The target is a lipocalin-like domain-containing protein from Flavobacterium.

Target sequence: MKKIFGLLLTLACLAGCSSDDNAKKDAVSLDQLAKRWYYKATKIGNSSSDYVHQPCGKDYLEFVAPNTVKELHWTDCQQDPETETGTYTVNAEINQLTTTLGTETVTYIIKKLNSKELEAETSIANAKVTFVFTSVP

Starting nanobody sequence, numbered sequentially along the chain: QVQLVESGGGLVQAGGSLRLSCAASGITYTIYALGWYRQAPGKERELVAGIILGSGATYYADSVKGRFTISRDNAKNTVYLQMNSLKPEDTAVYYCAALRSKSDDASYWGQGTQVTVSS

Structure prediction before any mutation:
């Protein structure tokens, strides 16, 4: 079963120590998730590799509240882009995002989310991989 | 259908080099990565190297880091594994693989190509 991480908690009794909690809240603002996210880069370890889009259009994931996710990929500019629509859920306690697109279910830990950036970490073939997205076209 | 065909295996002396090739066809958006795995007799299949489609990001097993390089010909859906400074423990059947899920093990496999490293 997928790991469950605790929610970043901010309690009134933590006011004196709130700077670390505020930094974590600022890093992941779940209210920003429901928008279109263009692939931007992939991070593995200390390396970051820029995503290469086709000249005809950009690849993206798009989240539509309350539970719809869409994915669009350009494989070849002479053909229509490939699209898939599915569902997502969020466990806000641990910043966990689960998407189901077609037969594929993927669980991410959201590492960063603000109005312009989404960073979502998962494992591929036992490697930790962070997908970096931008909401800026 | 995803199809993967390996080539380039053979016999090589320790310290030598080989380059494996994997011709991939039928790749769709559902394939997030291409990679190489290997299996020595009596052992389980293990990751060697992978390359994330779209970004070209690469990852390697610790045992091959610095010696092996995975690469992809962007135009041909061909993946290469350059193997340098080969050791007898690199002896295995090497499999090309396509990974369908960002969180799952490989979903499609080639037939395998034998690499034998002699002392």
């Amino acid at each position: 079963m997928k790991k469950i991480f605790g929610l970043l908690l901010t309690l009134a009794c933590l006011a004196g120590c709130s700077s670390d909690d505020n930094a974590k809240k600022d890093a992941v603002s779940l209210d920003q998730l429901a928008k279109r996210w263009y692939y931007k880069a992939t991070k593995i370890g200390n390396s970051s590799s820029d995503y290469v889009h086709q000249p005809c259009g950009k690849d993206y994931l798009e989240f539509v509240a309350p539970n719809t996710v869409k994915e669009l990929h350009w494989t070849d500019c002479q053909q229509d882009p490939e699209t898939e629509t599915g569902t997502y859920t969020v466990n806000a306690e641990i910043n966990q995002l689960t998407t189901t697109l077609g037969t594929e279910t993927v669980t991410y830990i959201i590492k960063k989310l603000n109005s312009k950036e989404l960073e979502a970490e998962t494992s591929i073939a036992n490697a930790k991989v962070t997908f970096v997205f931008t909401s800026v076209p | 259908q995803v199809q993967l065909v390996e080539s380039g295996g053979g016999l090589v002396q320790a310290g030598g080099s080989l380059r494996l090739s994997c011709a991939a066809s039928g790749i769709t958006y559902t394939i997030y990565a291409l990679g190489w795995y290997r299996q020595a007799p009596g052992k389980e299949r293990e990751l060697v190297a992978g390359i994330i489609l779209g970004s070209g990001a690469t990852y390697y097993a610790d045992s091959v880091k610095g010696r092996f390089t995975i690469s992809r010909d962007n135009a041909k859906n061909t993946v290469y594994l350059q193997m340098n400074s080969l050791k007898p423990e690199d002896t295995a059947v090497y499999y090309c693989a396509a990974l369908r899920s960002k969180s799952d093990d490989a979903s499609y496999w080639g037939q395998g190509t034998q690499v034998t490293v002699s002392s």

All structures and outcomes here are computed, and none has been checked by experiment.

The first design gives the binder tyrosine in place of Thr28, asparagine in place of Ala33 and valine in place of Gly54. Computed binding goes down sharply, and no reliable pose emerges. Thr28 and Ala33 only graze the target, whereas Gly54 in CDR2 forms a backbone-to-backbone hydrogen bond with target Val52. A branched valine might strain that pairing, but the substitutions cannot be judged separately.

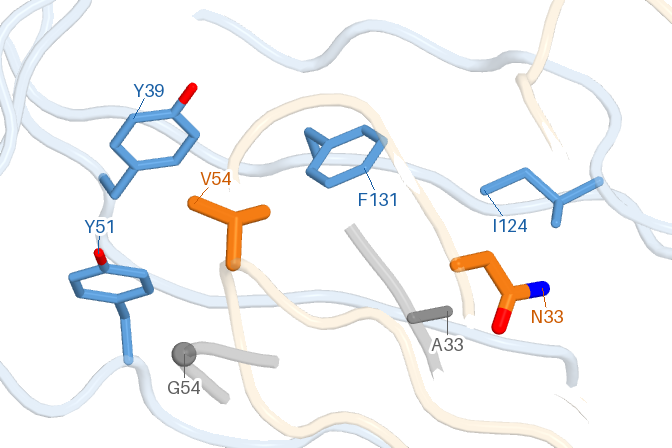
Valine at binder position 54 and asparagine at 33, with old side chains gray, new ones orange, and target residues including Tyr51 and Ile124 blue. These views use one predicted model apiece and draw its polar contacts as dashes; a bond that most other predictions lack is treated as absent in the text.

Lysine in place of Ser55 and isoleucine in place of Leu99, again on the starting binder, are predicted to be strongly deleterious. Ser55 hydrogen-bonds to target Thr42 and rests against Ser49, while Leu99 is peripheral. The variant cannot be placed confidently, perhaps because a long lysine cannot reproduce serine's short-range hydrogen bond.

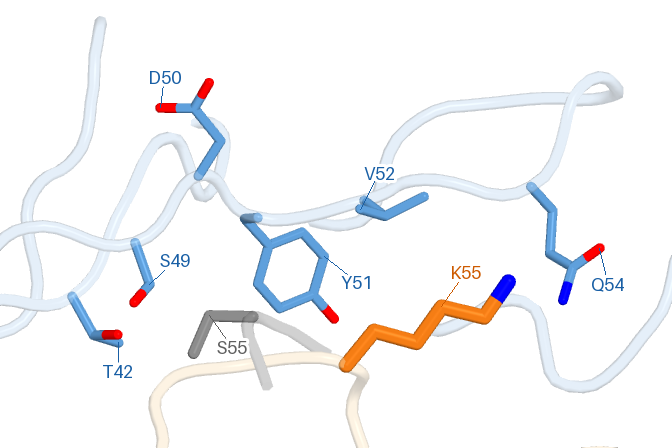
Lysine in place of Ser55, with target Thr42 and Ser49.

With lysine in place of Tyr29 alone, the binder underperforms in silico by a wide margin. This CDR1 tyrosine lies against target His73, Glu82 and Glu84 and forms hydrogen bonds with the glutamates. Lysine keeps only the His73 contact, so a positive charge near acidic residues does not guarantee a salt bridge.

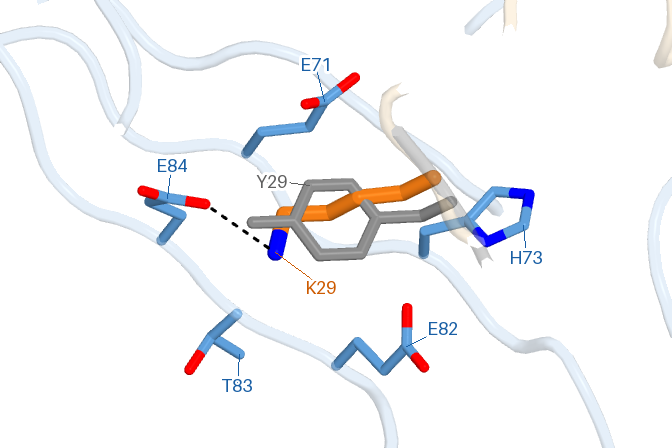
Lysine in place of Tyr29, with target His73, Glu82 and Glu84.

Tryptophan in place of Ser103 in CDR3 sends computed binding far down. The serine just brushes target Ser123 and Ile124, and the variant has no dependable pose. A lightly engaged position may still lack room for an indole ring.

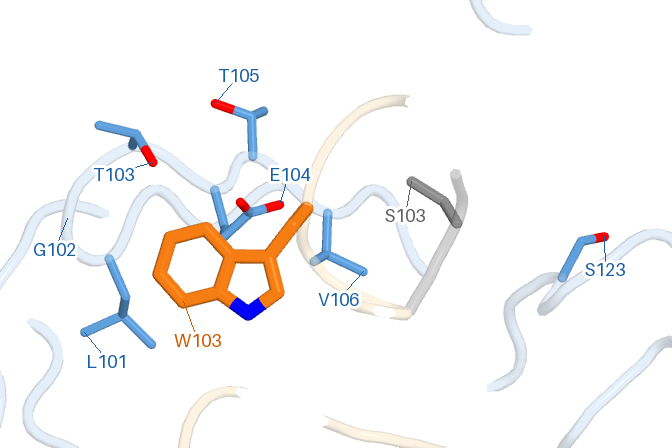
Tryptophan in place of Ser103, overlaid on the earlier pose with target Thr105, Val106 and Ser123.

The next design has glycine in place of both Ser55 and Ala57, plus isoleucine in place of Leu99. It greatly underperforms in silico and yields no convincing complex. The glycines remove the hydroxyl that bonds to target Thr42 and the methyl that meets Thr42 and Ile44. They may also loosen CDR2, though the isoleucine could share the blame.

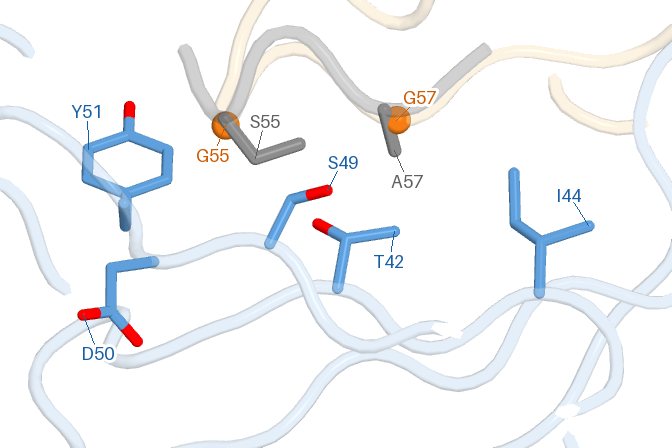
Glycines at binder positions 55 and 57, overlaid on the earlier pose with target Thr42, Ile44 and Ser49.

Methionine in place of Leu53, aspartate in place of Tyr59 and arginine in place of Leu99 together lower computed binding steeply. The leucines make only glancing contact, but Tyr59 covers target Ile44, Ala125 and Ala127. The new pose is unresolved, and one plausible cause is the cost of pressing a charge against that nonpolar patch.

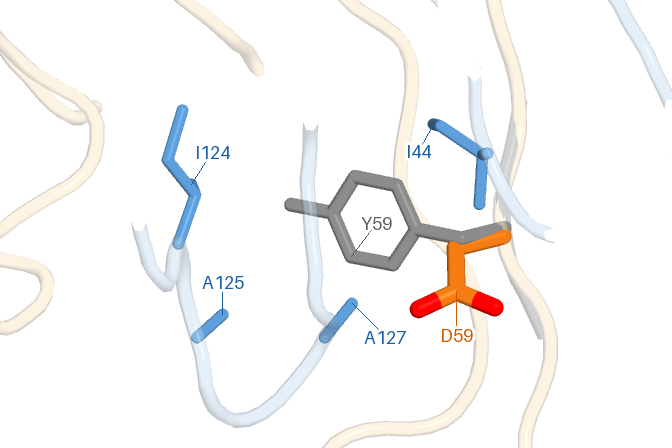
Aspartate in place of Tyr59, overlaid on the earlier pose with target Ile44, Ala125 and Ala127.

A design with asparagine in place of Gly54, tryptophan in place of Lys102 and leucine in place of Asp104 is predicted to be highly deleterious. Lys102 lies along target Val106, Tyr108, Ile124 and Phe131 and hydrogen-bonds to Tyr108, a setting suited to a slender chain with a polar tip. A rigid tryptophan may not fit, but without a trustworthy pose the other substitutions remain suspects too.

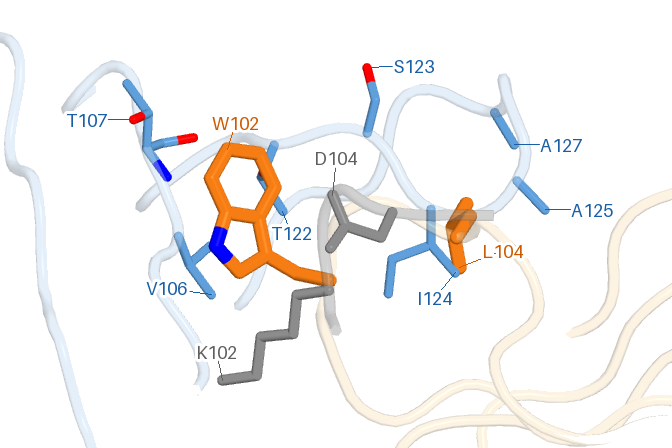
Tryptophan at binder position 102 and leucine at 104, overlaid on the earlier pose with target Val106, Ile124 and Ala125.

Proline in place of Tyr59, on its own, brings a large drop in computed binding and leaves the pose uncertain. Proline probably cannot cover target Ile44, Ala125 and Ala127 as the aromatic ring does, and it may also distort the binder's backbone.

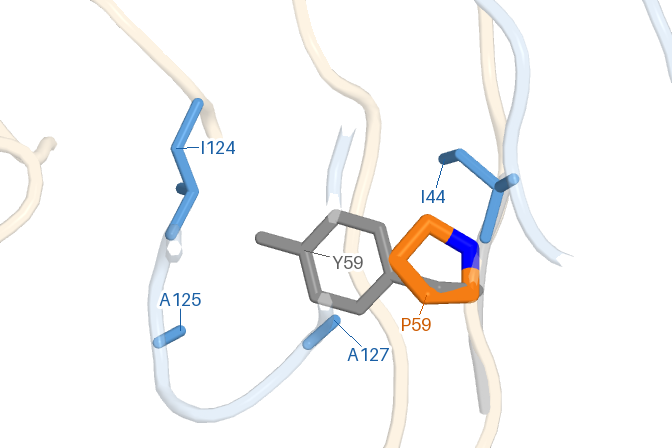
Proline in place of Tyr59, overlaid on the earlier pose with target Ile44, Ala125 and Ala127.

With phenylalanine in place of both Ile52 and Leu53, the binder underperforms badly in silico, and the starting design remains the incumbent. Ile52 leans on target Thr42, and Leu53 skims target Tyr51. No credible pose shows whether one ring or the combination is responsible.

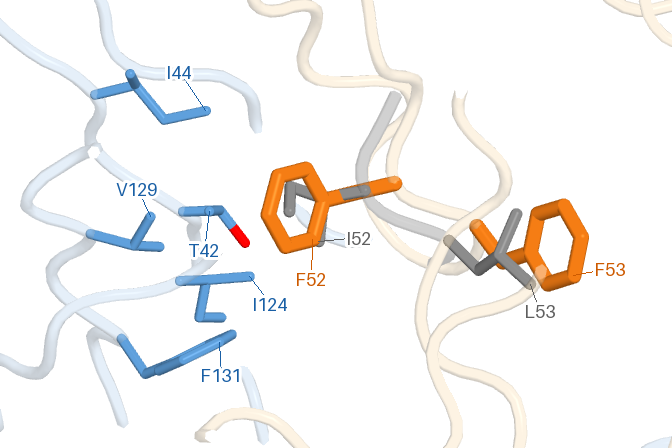
Phenylalanines at binder positions 52 and 53, with target Thr42, Val129 and Phe131.

Arginine in place of Thr30 in CDR1 is predicted to be beneficial, and this design becomes the incumbent. Threonine has no steady partner, but arginine forms a salt bridge with target Glu71, lies against His73 and makes a backbone hydrogen bond to Glu82. Its reach and charge appear to suit this acidic patch. Binder Tyr29 gives up its hold on His73 and Glu82, while binder Ser101 gains contact with target Glu104.

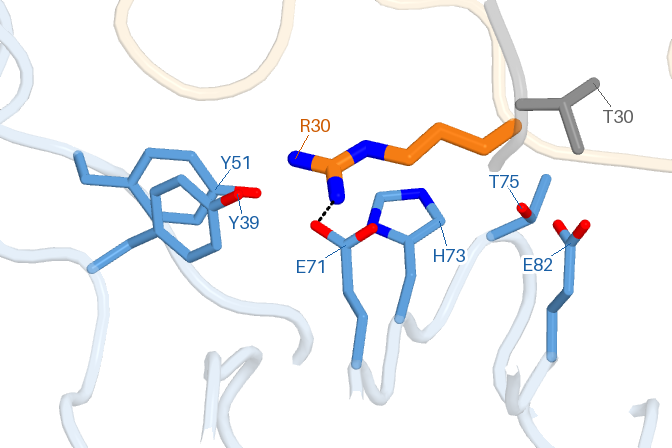
Arginine in place of Thr30, with the old binder overlaid on the new pose beside target Glu71, His73 and Glu82.

Arginine in place of Gly54 makes computed binding fall far below the new incumbent's. Locally it looks attractive, keeping the backbone bond to target Val52 and adding contact with Tyr51, a salt bridge with Asp59 and a hydrogen bond to the Trp74 backbone. However, binder Arg30 loses target His73 and Glu82, which Tyr29 touches again. That disturbance may outweigh the local gains.

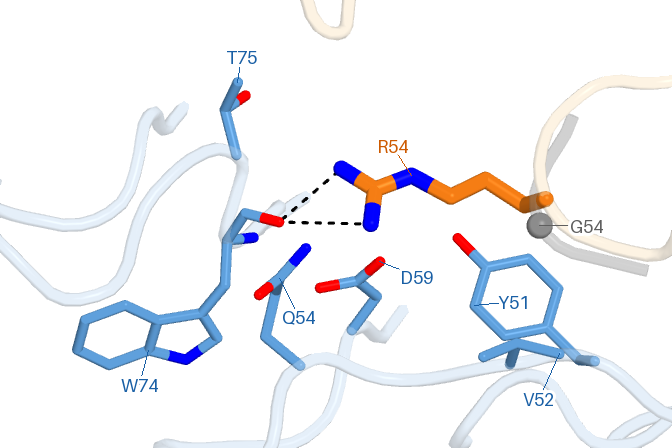
Arginine in place of Gly54, with target Tyr51, Asp59 and Trp74.

Glutamine in place of Tyr29, paired with isoleucine in place of Thr58, underperforms the incumbent in silico. Both positions sit at the fringe of the interface before and after, and binder Arg30 even gains a hydrogen bond to target His73. The contacts do not explain this decline.

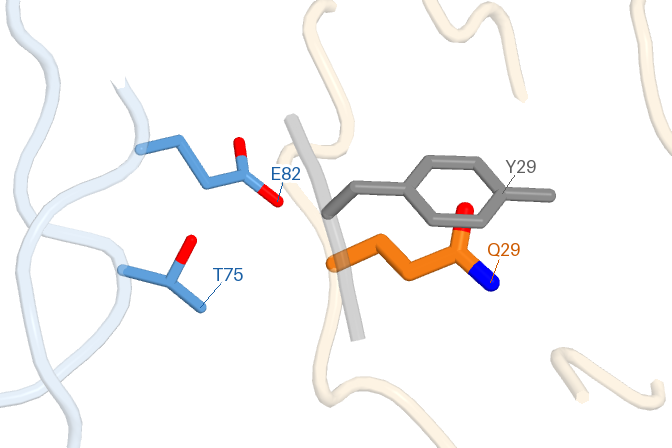
Glutamine in place of Tyr29, with target Thr75 and Glu82.

Serine in place of Gly54 is predicted to be neutral, so the incumbent stays. The backbone bond to target Val52 survives, and serine adds contact with target Tyr51. A small side chain seems to be tolerated here without bringing a clear advantage.

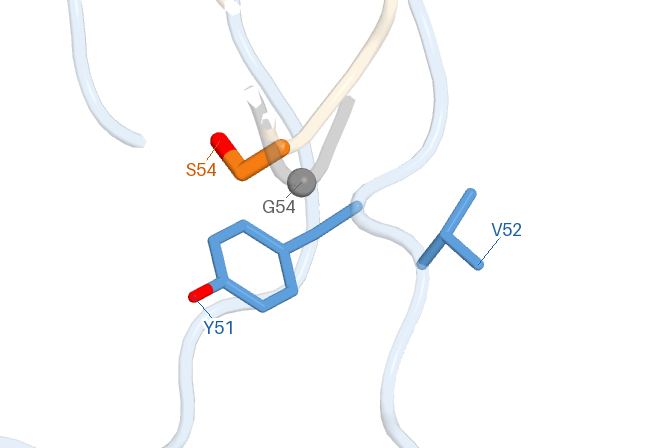
Serine in place of Gly54, with target Tyr51 and Val52.

When arginine in place of Tyr29 and threonine in place of Ser103 accompany serine in place of Gly54, computed binding goes up, and all three are carried forward. Arg29 turns a marginal contact into a salt bridge with target Glu82, and Ser54 again meets target Tyr51. Thr103 loses the hold that the incumbent's serine has on target Thr105 and Val106. Binder Asp104 gains target Ala125, while Ser101 loses a hydrogen bond to target Glu104. Since Ser54 alone is neutral, the salt bridge is a plausible contributor, though it is not tested separately.

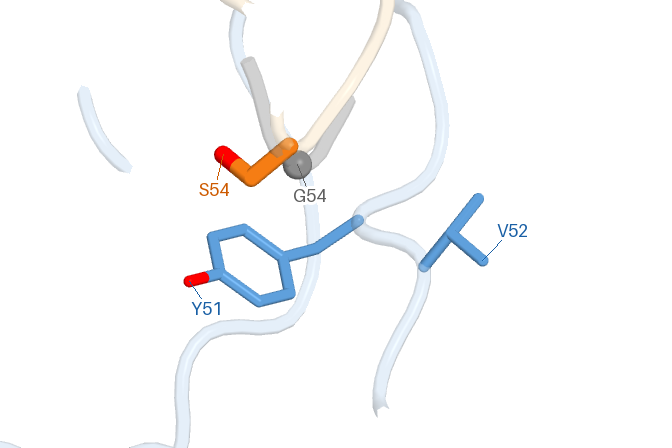
Serine in place of Gly54 in the combined design, with target Tyr51 and Val52.

A design with serine in place of Arg29 and phenylalanine in place of Ile52 outperforms the incumbent in silico and replaces it. Position 29 trades its salt bridge for a backbone hydrogen bond to target Thr75. Where Ile52 by now only grazes the surface, phenylalanine settles against target Thr42, Ile124, Val129 and Phe131, and this largely hydrophobic packing may drive the gain. Binder Tyr32 engages target Glu71 and Ser54 hydrogen-bonds to target Tyr51, although binder Tyr32, Tyr59 and Lys102 each shed some packing elsewhere. The earlier double-phenylalanine result may therefore reflect Phe53 or the different background.

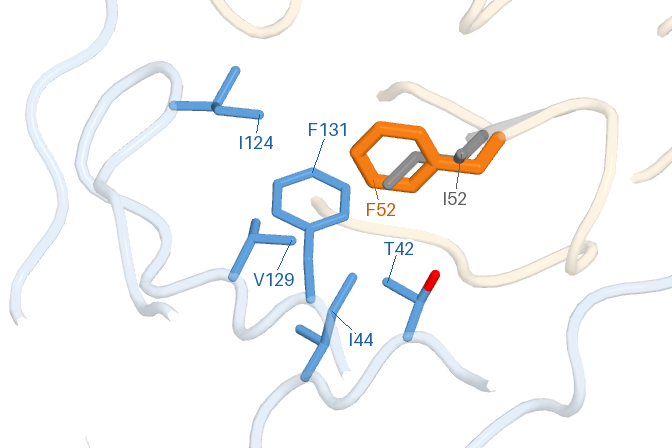
Phenylalanine in place of Ile52, with target Thr42, Ile124, Val129 and Phe131.

Lysine in place of Tyr32, valine in place of Leu34 and serine in place of Asp104 are predicted to be severely deleterious, with no reliable complex. Tyr32 rests against target Glu71 and hydrogen-bonds to it, while the other two residues have little or no contact. Losing the ring is a likely cause, although Leu34 could matter to the binder's own fold.

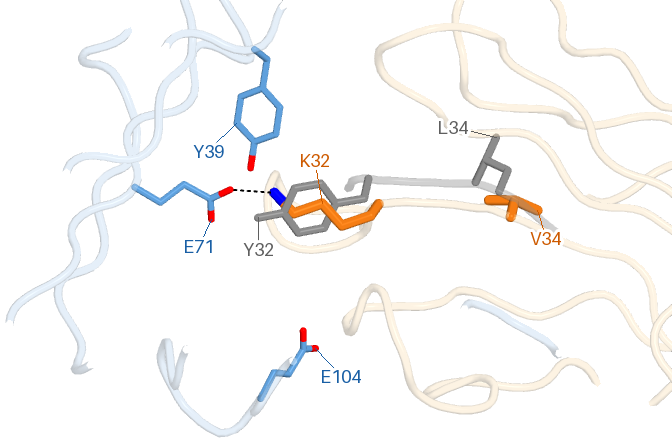
Lysine at binder position 32 and valine at 34, with target Tyr39, Glu71 and Glu104.

With phenylalanine in place of Ser29 and threonine in place of Arg30, computed binding plunges and the pose becomes unclear. Restoring threonine removes the residue that engages target Glu71, His73 and Glu82, consistent with arginine's earlier benefit. Phenylalanine may also upset the backbone bond to target Thr75.

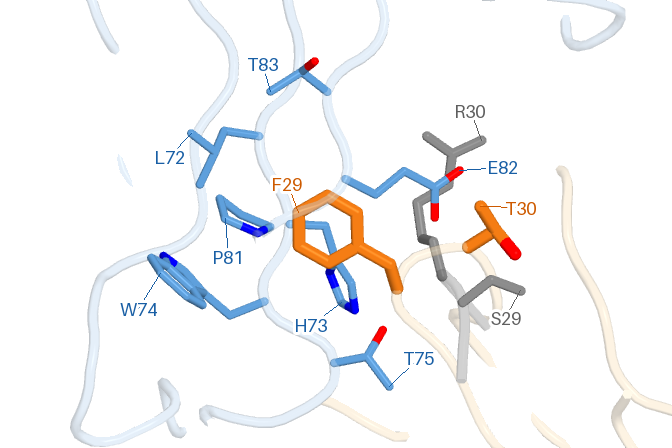
Phenylalanine at binder position 29 and threonine at 30, overlaid on the earlier pose with target His73, Thr75 and Glu82.

Methionine in place of Phe52, together with arginine in place of Ser54, underperforms heavily in silico. Of the ring's partners, methionine keeps only target Phe131. Arg54 again reaches target Asp59 and Trp74, and binder Arg30 again loses target His73 and Glu82. The repetition suggests that the two arginines cannot make their best contacts at once.

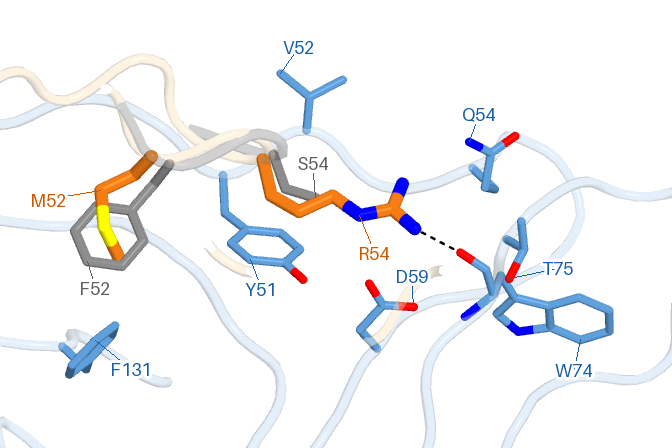
Arginine at binder position 54 and methionine at 52, with target Tyr51, Asp59, Trp74 and Phe131.

The best design overall has serine in place of Tyr29, arginine in place of Thr30, phenylalanine in place of Ile52, serine in place of Gly54 and threonine in place of Ser103. Its computed binding is far above that of the start, and its interface is predicted with confidence.

Final sequence: QVQLVESGGGLVQAGGSLRLSCAASGITSRIYALGWYRQAPGKERELVAGIFLSSGATYYADSVKGRFTISRDNAKNTVYLQMNSLKPEDTAVYYCAALRSKTDDASYWGQGTQVTVSS

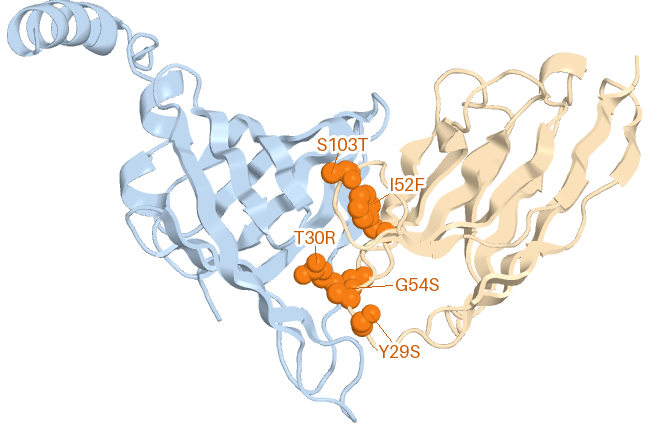
The final complex, with the target pale blue, the binder pale orange and side chains that differ from the start as orange spheres.

The predictions favor a binder that meets this target's acidic patch with well-placed charge and its nonpolar strands with aromatic rings. Binder Arg30, the only substitution shown to help on its own, joins Tyr32 at target Glu71, while binder Arg100 pairs with target Glu82. Binder Phe52 and Tyr59 cover the surface around target Ile44, Ile124, Val129 and Phe131, and the long, flexible Lys102 hydrogen-bonds to target Tyr39 and Tyr108. Small residues suit the rest of the CDR2 contact: glycine or serine at 54, serine at 55 and alanine at 57. Position 29 can do without its tyrosine in some designs that carry Arg30.

The clearest things to avoid are arginine at 54, proline at 59, tryptophan at 103 and, in the starting background, lysine at 29. Evidence against the other discarded substitutions comes only from combinations. Even a new salt bridge can accompany weaker predicted binding when contacts elsewhere give way.